Nanobody replacements against a bacterial exonuclease

Target exonuclease: MKYCAYLDIETTGLSPFTGKLTVIGLYIEEGNDNGIMQLVGDEISSSKLIQMMKNITMLYTYNGARFDLPFIKAKLNVDLTQYCRHKDLMYACWQRNLYGGLKGVERQLGIERKLPDVDGRIAIELWHNYKRYGHRDSLARLLKYNEEDVLNLREIRERLNI

Starting nanobody: QVQLVESGGGMVQPGGSLRLSCAASGFNLFFSRLSWVRRAPGKGPEWVSTIRPSLDIKDYADSVKGRFTISRDNAKNTLYLQMNSLKPEDTALYYCAKINVSKRKPKIYWGQGTQVTVSS

The site centres on target strand residues 26 to 39, flanked by helices. The binder's CDR1 and CDR2 loops gather around target Met37, while CDR3 reaches an acidic helix carrying target Glu148, Glu155 and Glu158. Numbering runs sequentially along each chain, with no antibody scheme. All structures and outcomes here are computed predictions about the interface, not measurements.

1. Binder Asn28 to Leu comes with Leu55 to Gly. Asn28 makes a backbone hydrogen bond to target Asp33, and Leu55 rests on target Val40 and Glu43. With both, the binder is predicted to bind much as before, so the start remains the working design. Leu28 adds contact with target Tyr3 and Asn34, while Gly55 trades packing for a backbone bond to target Glu43. Gains and losses may cancel.

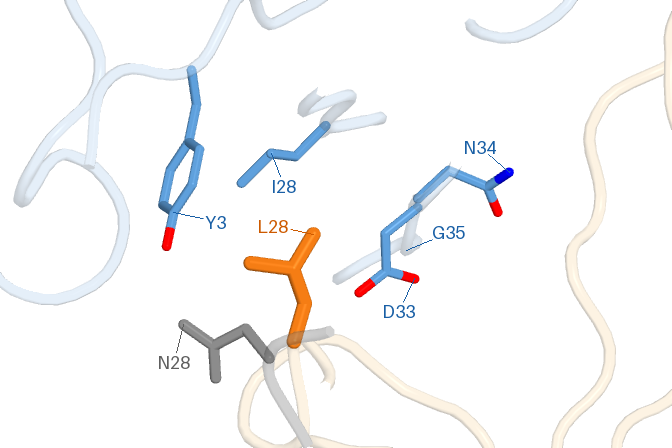
Asn28 to Leu, old side chain gray and new orange, with target Tyr3, Asp33 and Asn34 in blue. In every panel, a dashed line is a polar contact in that particular model; the text follows the consensus of the predictions, so the two can differ.

2. This mutant has Val101 to Ile and Tyr109 to Arg, in CDR3. Val101 lies against target Tyr27, Gly35 and Ile36, while Tyr109 grazes target Asn32. Introduce the pair and you get a predicted decline in binding. No reliable bound arrangement emerges, so contacts cannot say which replacement is responsible.

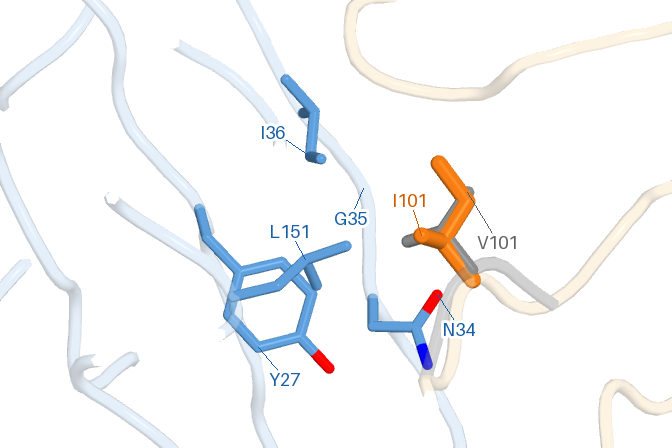
Val101 to Ile, near target Tyr27, Gly35 and Ile36.

3. Leu55 to Phe enlarges the CDR2 residue beside target Val40 and Glu43. Against the working design, it is computed as about equivalent and is not kept. The ring meets target Glu43 and Lys48, apparently exchanging one patch for a comparable one.

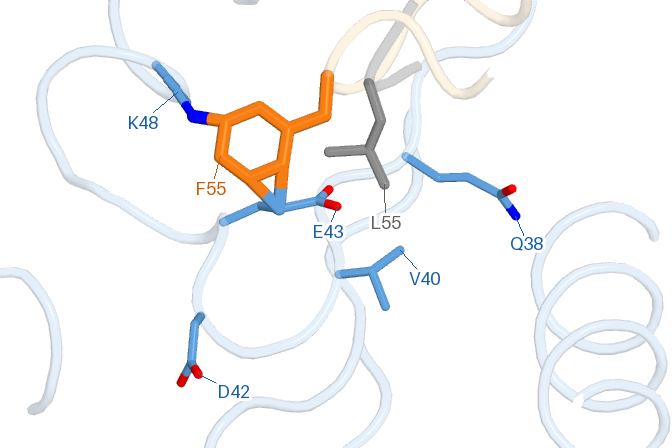
Leu55 to Phe, near target Val40, Glu43 and Lys48.

4. Val101 to Phe puts a ring where CDR3 covers target Tyr27, Gly35 and Ile36. It is predicted to make a tighter binder, and becomes the working design. Phe101 keeps those contacts, reaches target Leu151 and adds a backbone hydrogen bond to target Arg154. The extra nonpolar surface probably outweighs binder Lys103 losing its salt bridge to target Glu148.

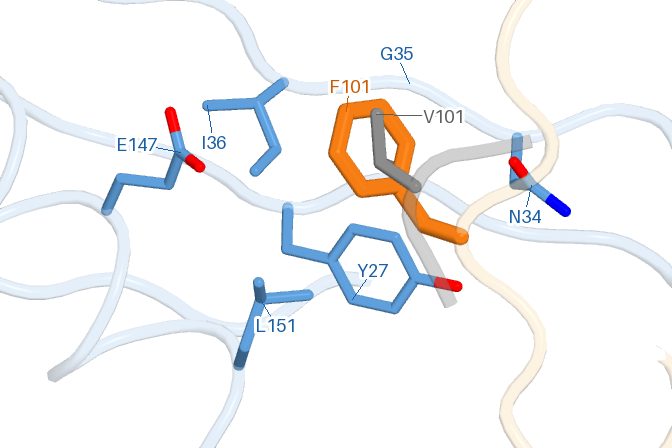
Val101 to Phe, among target Tyr27, Ile36 and Leu151.

5. Ser32 to Arg and Arg52 to Glu alter binder residues that only brush target Asn34 and Glu147, respectively. The modelled consequence is greatly weakened binding. The complex has no dependable structure. Crowding at binder position 32 or added negative charge near an acidic surface could each contribute.

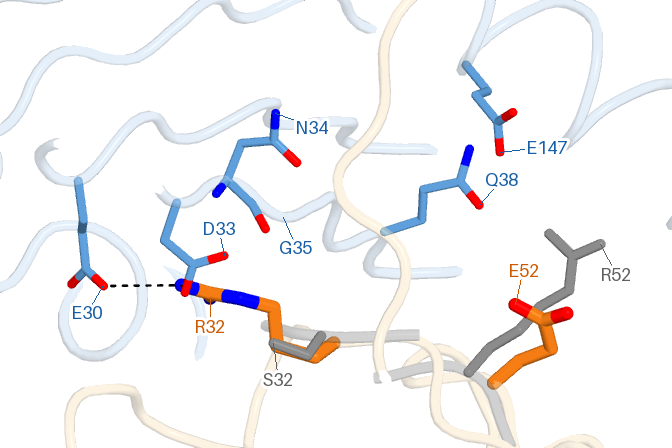
Ser32 to Arg and Arg52 to Glu, with target Asp33, Asn34 and Glu147.

6. Ser54 to Leu changes a CDR2 residue now only skimming target Met37, Gln38, Leu39 and Glu43. With it, the binder is expected to bind more avidly, and the replacement is carried forward. Leu54 settles against target Met37, Gln51 and Met52, where the flexible, greasy methionines plausibly suit leucine better than a small hydroxyl group.

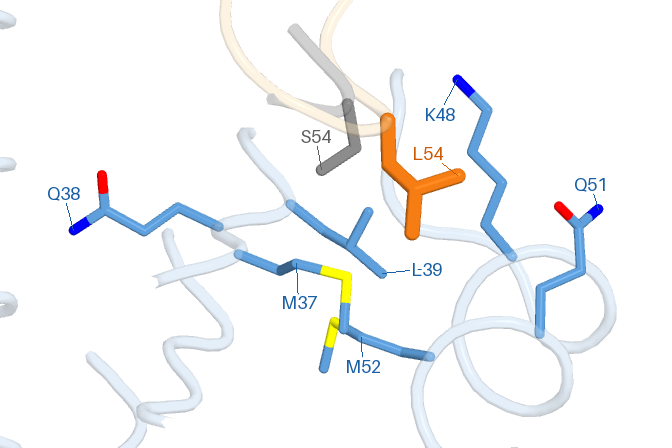
Ser54 to Leu, near target Met37, Gln51 and Met52.

7. Phe27 to Lys accompanies Asn28 to Leu in CDR1. Phe27 hardly reaches target Asp33, while Asn28 now hydrogen bonds to target Tyr3 as well as Asp33. Introduce both and predicted binding declines steeply. Lys27 forms a salt bridge with target Glu30 and Leu28 packs broadly, but the binder shifts and its Phe31 leaves target residues 33 to 35. That loss may outweigh the gains.

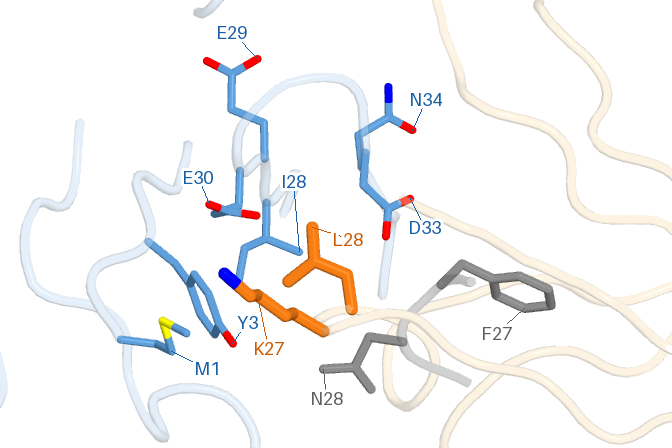
Phe27 to Lys and Asn28 to Leu, with target Tyr3, Glu30 and Asp33.

8. Asn28 to Leu alone replaces the binder amide bonded to target Tyr3. Against the working design, it is computed as far weaker. Leu28 makes only glancing contact, and binder Phe31 again leaves target residues 33 to 35. In this setting, leucine seems to give up hydrogen bonds for almost no packing.

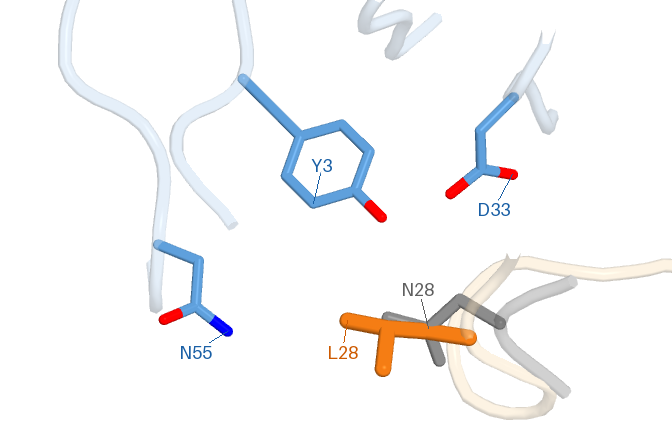
Asn28 to Leu, near target Tyr3, Asp33 and Asn55.

9. Pro53 to Asn swaps out the CDR2 ring resting on target Met37. It is predicted to make a much looser binder. Asn53 bonds to the backbone of target Gln38, but binder Asn28 and Asp56 lose hydrogen bonds to target Tyr3 and Glu43, respectively. Proline probably supplies both nonpolar contact and a useful loop shape.

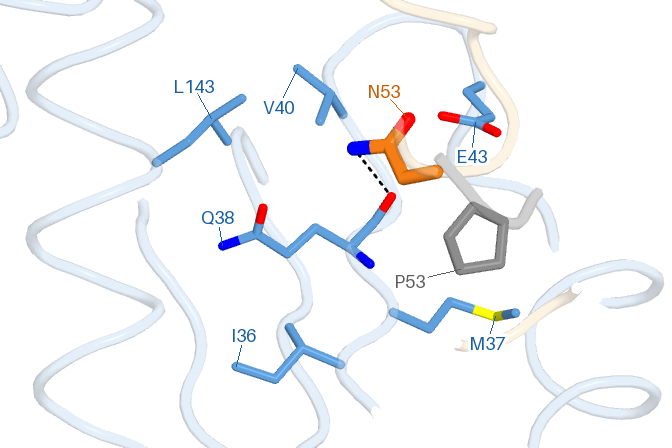
Pro53 to Asn, near target Met37, Gln38 and Glu43.

10. Here Asn28 to Leu is paired with Phe31 to Ile. Binder Asn28 bonds to target Tyr3 and Asp33, and Phe31 spans target Tyr3, Ile28, residues 33 to 35 and Met37. The predicted consequence is strengthened binding, and both replacements join the working design. The binder repositions, with Leu28 on target Glu30 and Asp33, and Ile31 covering a smaller patch. Binder Phe30 moves to target Tyr3 and Asn55, and binder Arg52 onto target Met37. Since Leu28 alone fares badly, the smaller Ile31 may permit this new fit, though it is never tested separately.

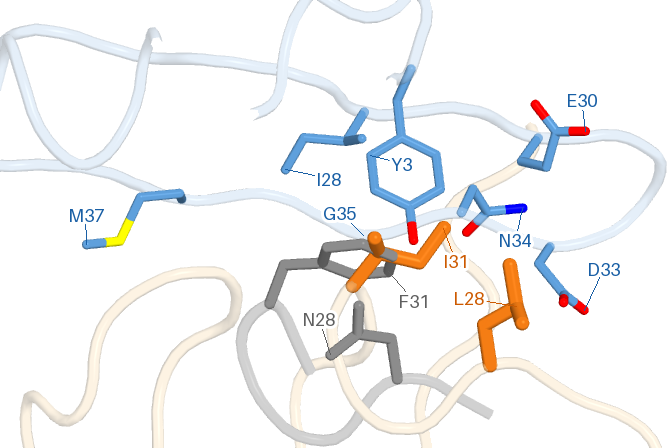
Asn28 to Leu and Phe31 to Ile, with target Tyr3, Ile28, Glu30 and Asp33.

11. This mutant combines Arg52 to Lys and Phe101 to Ser. Binder Arg52 now lies on target Met37, bonds to the target Gln38 backbone and pairs with target Glu43. Phe101 covers target Gly35, Ile36 and Glu147. With both replaced, the binder is expected to bind far less avidly. Lys52 finds no lasting contact, while Ser101 still touches target Ile36. Charge alone may not substitute for arginine's flat, hydrogen-bonding tip, but the missing ring could matter too.

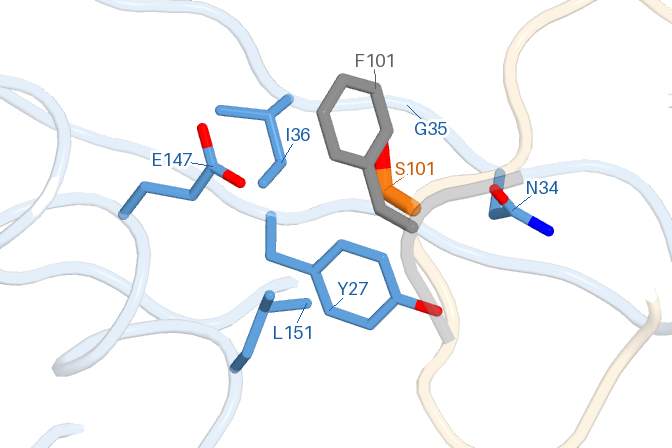
Phe101 to Ser, near target Tyr27, Asn34 and Ile36.

12. Ile57 to Thr comes with Arg104 to Tyr. Binder Ile57 leans on target Met37, and Arg104 now scarcely meets target Glu158. Introduce these and you get a large predicted decline in binding. Tyr104 gains contacts with target Glu112 and Glu155, but Thr57 leaves the methionine. Lost nonpolar cover is one possible cause, though the two effects cannot be separated.

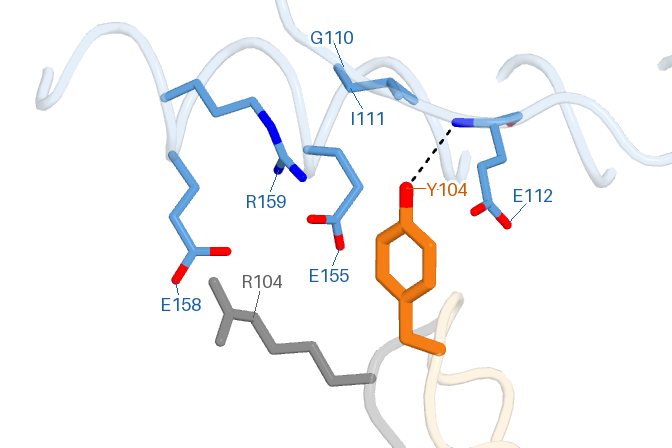
Arg104 to Tyr, near target Glu112, Glu155 and Glu158.

13. Asp56 to Asn neutralises a CDR2 residue with no consistent target contact. Against the working design, it is modelled as weaker. Asn56 has no steady partner either, so direct contacts do not explain this. Binder Pro53 loses target Ile28 and binder Leu55 loses target Met52, suggesting an effect on loop shape.

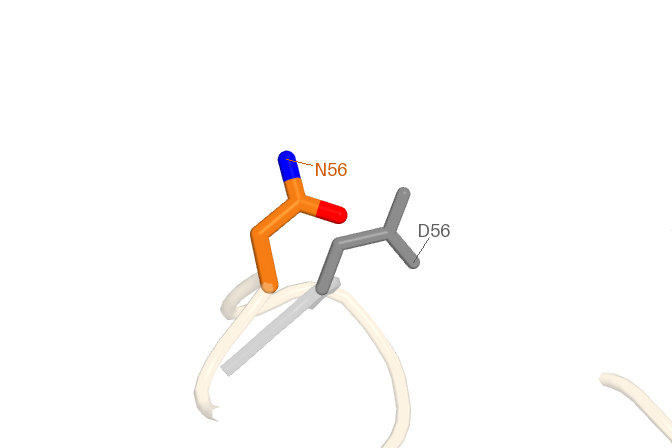
Asp56 to Asn, with the earlier binder laid onto the new pose.

14. Phe30 to Ser and Arg52 to Ser shorten two binder side chains, the first touching target Tyr3 and Asn55, the second target Met37, Gln38 and Glu43. Together they are predicted to make a far looser binder. Neither serine stays in contact, presumably for lack of reach, and either loss could dominate.

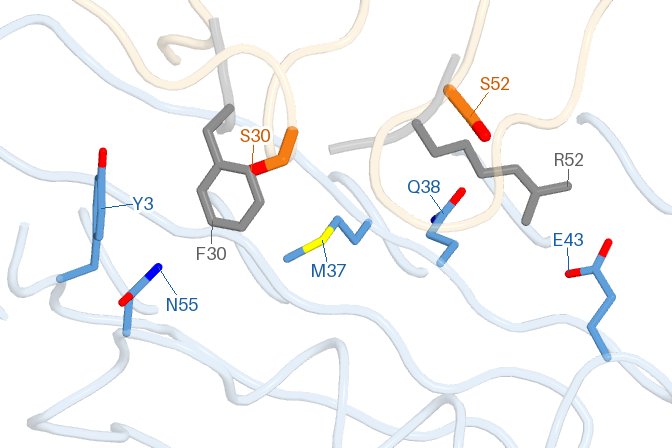
Phe30 to Ser and Arg52 to Ser, with target Tyr3, Met37, Glu43 and Asn55.

15. Leu55 to Asp changes a CDR2 residue now sitting among target Met37, Lys48, Gln51 and Met52. The computed consequence is sharply weakened binding. Asp55 holds none of them, probably because burying a carboxylate against methionines is costly. Gly and Phe are tolerated in the starting arrangement, but there this position faces a different patch.

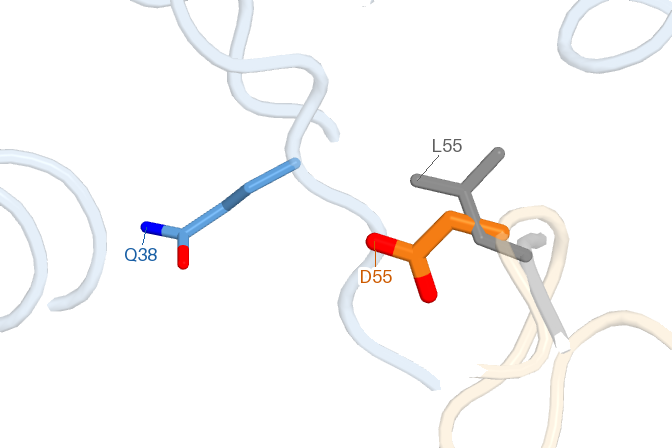
Leu55 to Asp near target Gln38, with the earlier binder laid onto the new pose.

16. Arg52 to Leu is paired with Ile99 to Val. Binder Arg52 engages target Met37, Gln38 and Glu43, while Ile99 grazes target Asn34. With this pair, the binder is predicted to bind much less avidly. Val99 grazes the same residue, whereas Leu52 has no stable partner. That points toward the lost arginine without proving it.

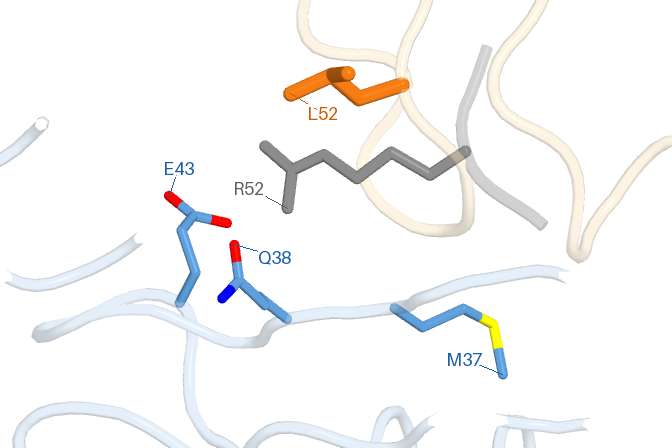
Arg52 to Leu, near target Met37, Gln38 and Glu43.

17. Pro53 to Met alters a CDR2 residue now nestled against target Ile28, Ile36 and Met37. Introduce it and you get a steep drop in modelled binding. Met53 makes no persistent contact. As with Asn, the likely loss is proline's compact, rigid shape, which hydrophobicity alone does not restore.

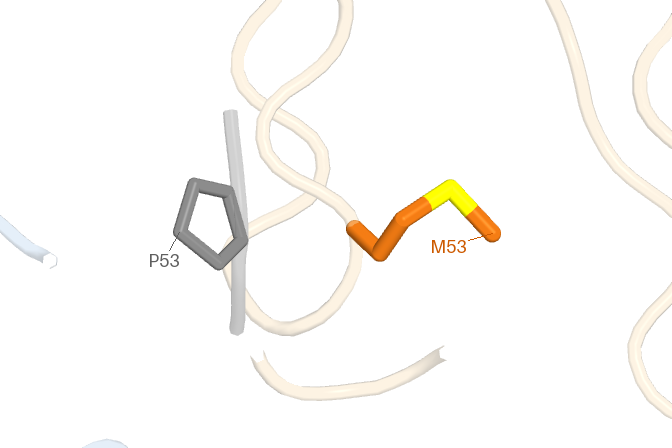
Pro53 to Met, with the earlier binder laid onto the new pose.

18. Ser32 to Asn enlarges a CDR1 residue lightly touching target Asn34. Against the working design, it is predicted to be far weaker. Asn32 gains a hydrogen bond to target Asp33, yet binder Leu28, Pro53 and Leu54 each lose some packing. A larger residue here may nudge the loops out of place, which would also fit the Arg mutant.

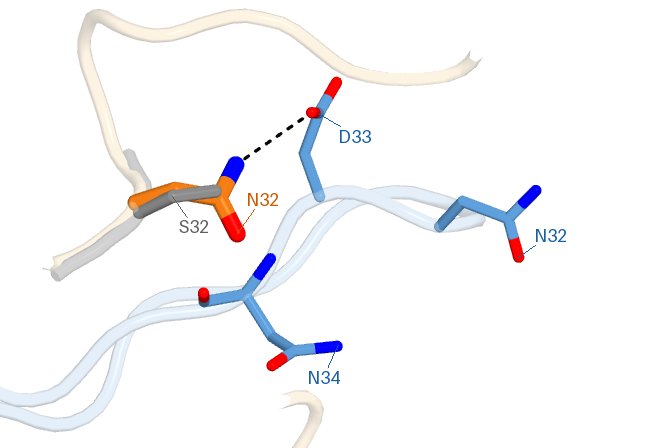
Ser32 to Asn, near target Asn32, Asp33 and Asn34.

The best design overall carries Asn28 to Leu, Phe31 to Ile, Ser54 to Leu and Val101 to Phe. It is predicted to bind far better than the start, with a confidently modelled interface.

Final nanobody: QVQLVESGGGMVQPGGSLRLSCAASGFLLFISRLSWVRRAPGKGPEWVSTIRPLLDIKDYADSVKGRFTISRDNAKNTLYLQMNSLKPEDTALYYCAKINFSKRKPKIYWGQGTQVTVSS

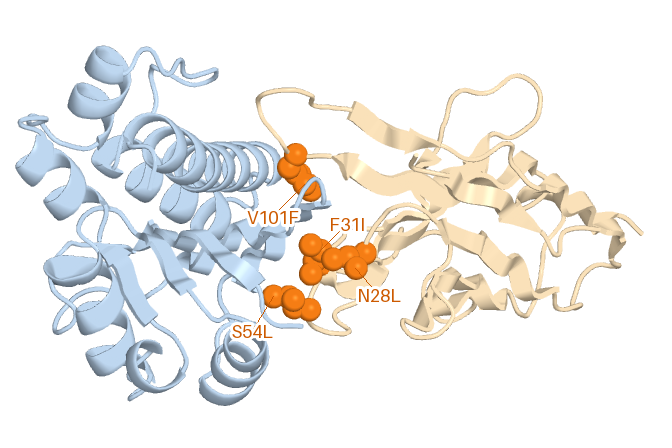
The whole final complex, target pale blue and binder pale orange, with side chains that differ from the start as orange spheres.

The predictions favor nonpolar cover over target Ile28, Ile36, Met37 and Met52, supplied by a rigid binder Pro53 with Leu54, Leu55 and Ile57. Alongside, they favor binder Arg52, which combines packing, a hydrogen bond and a salt bridge to target Glu43, although it is only ever replaced in pairs. In CDR1, Leu28 is favored when accompanied by Ile31, with Phe30 against target Tyr3. In CDR3, the preference is for an aromatic residue at 101, while the unchanged Lys103 pairs with target Glu148.

On the binder, the predictions argue against enlarging Ser32, replacing Pro53, putting an acid at 55 or neutralising Asp56. A new hydrogen bond or salt bridge seldom appears to repay packing lost elsewhere, so judge each replacement across the whole interface.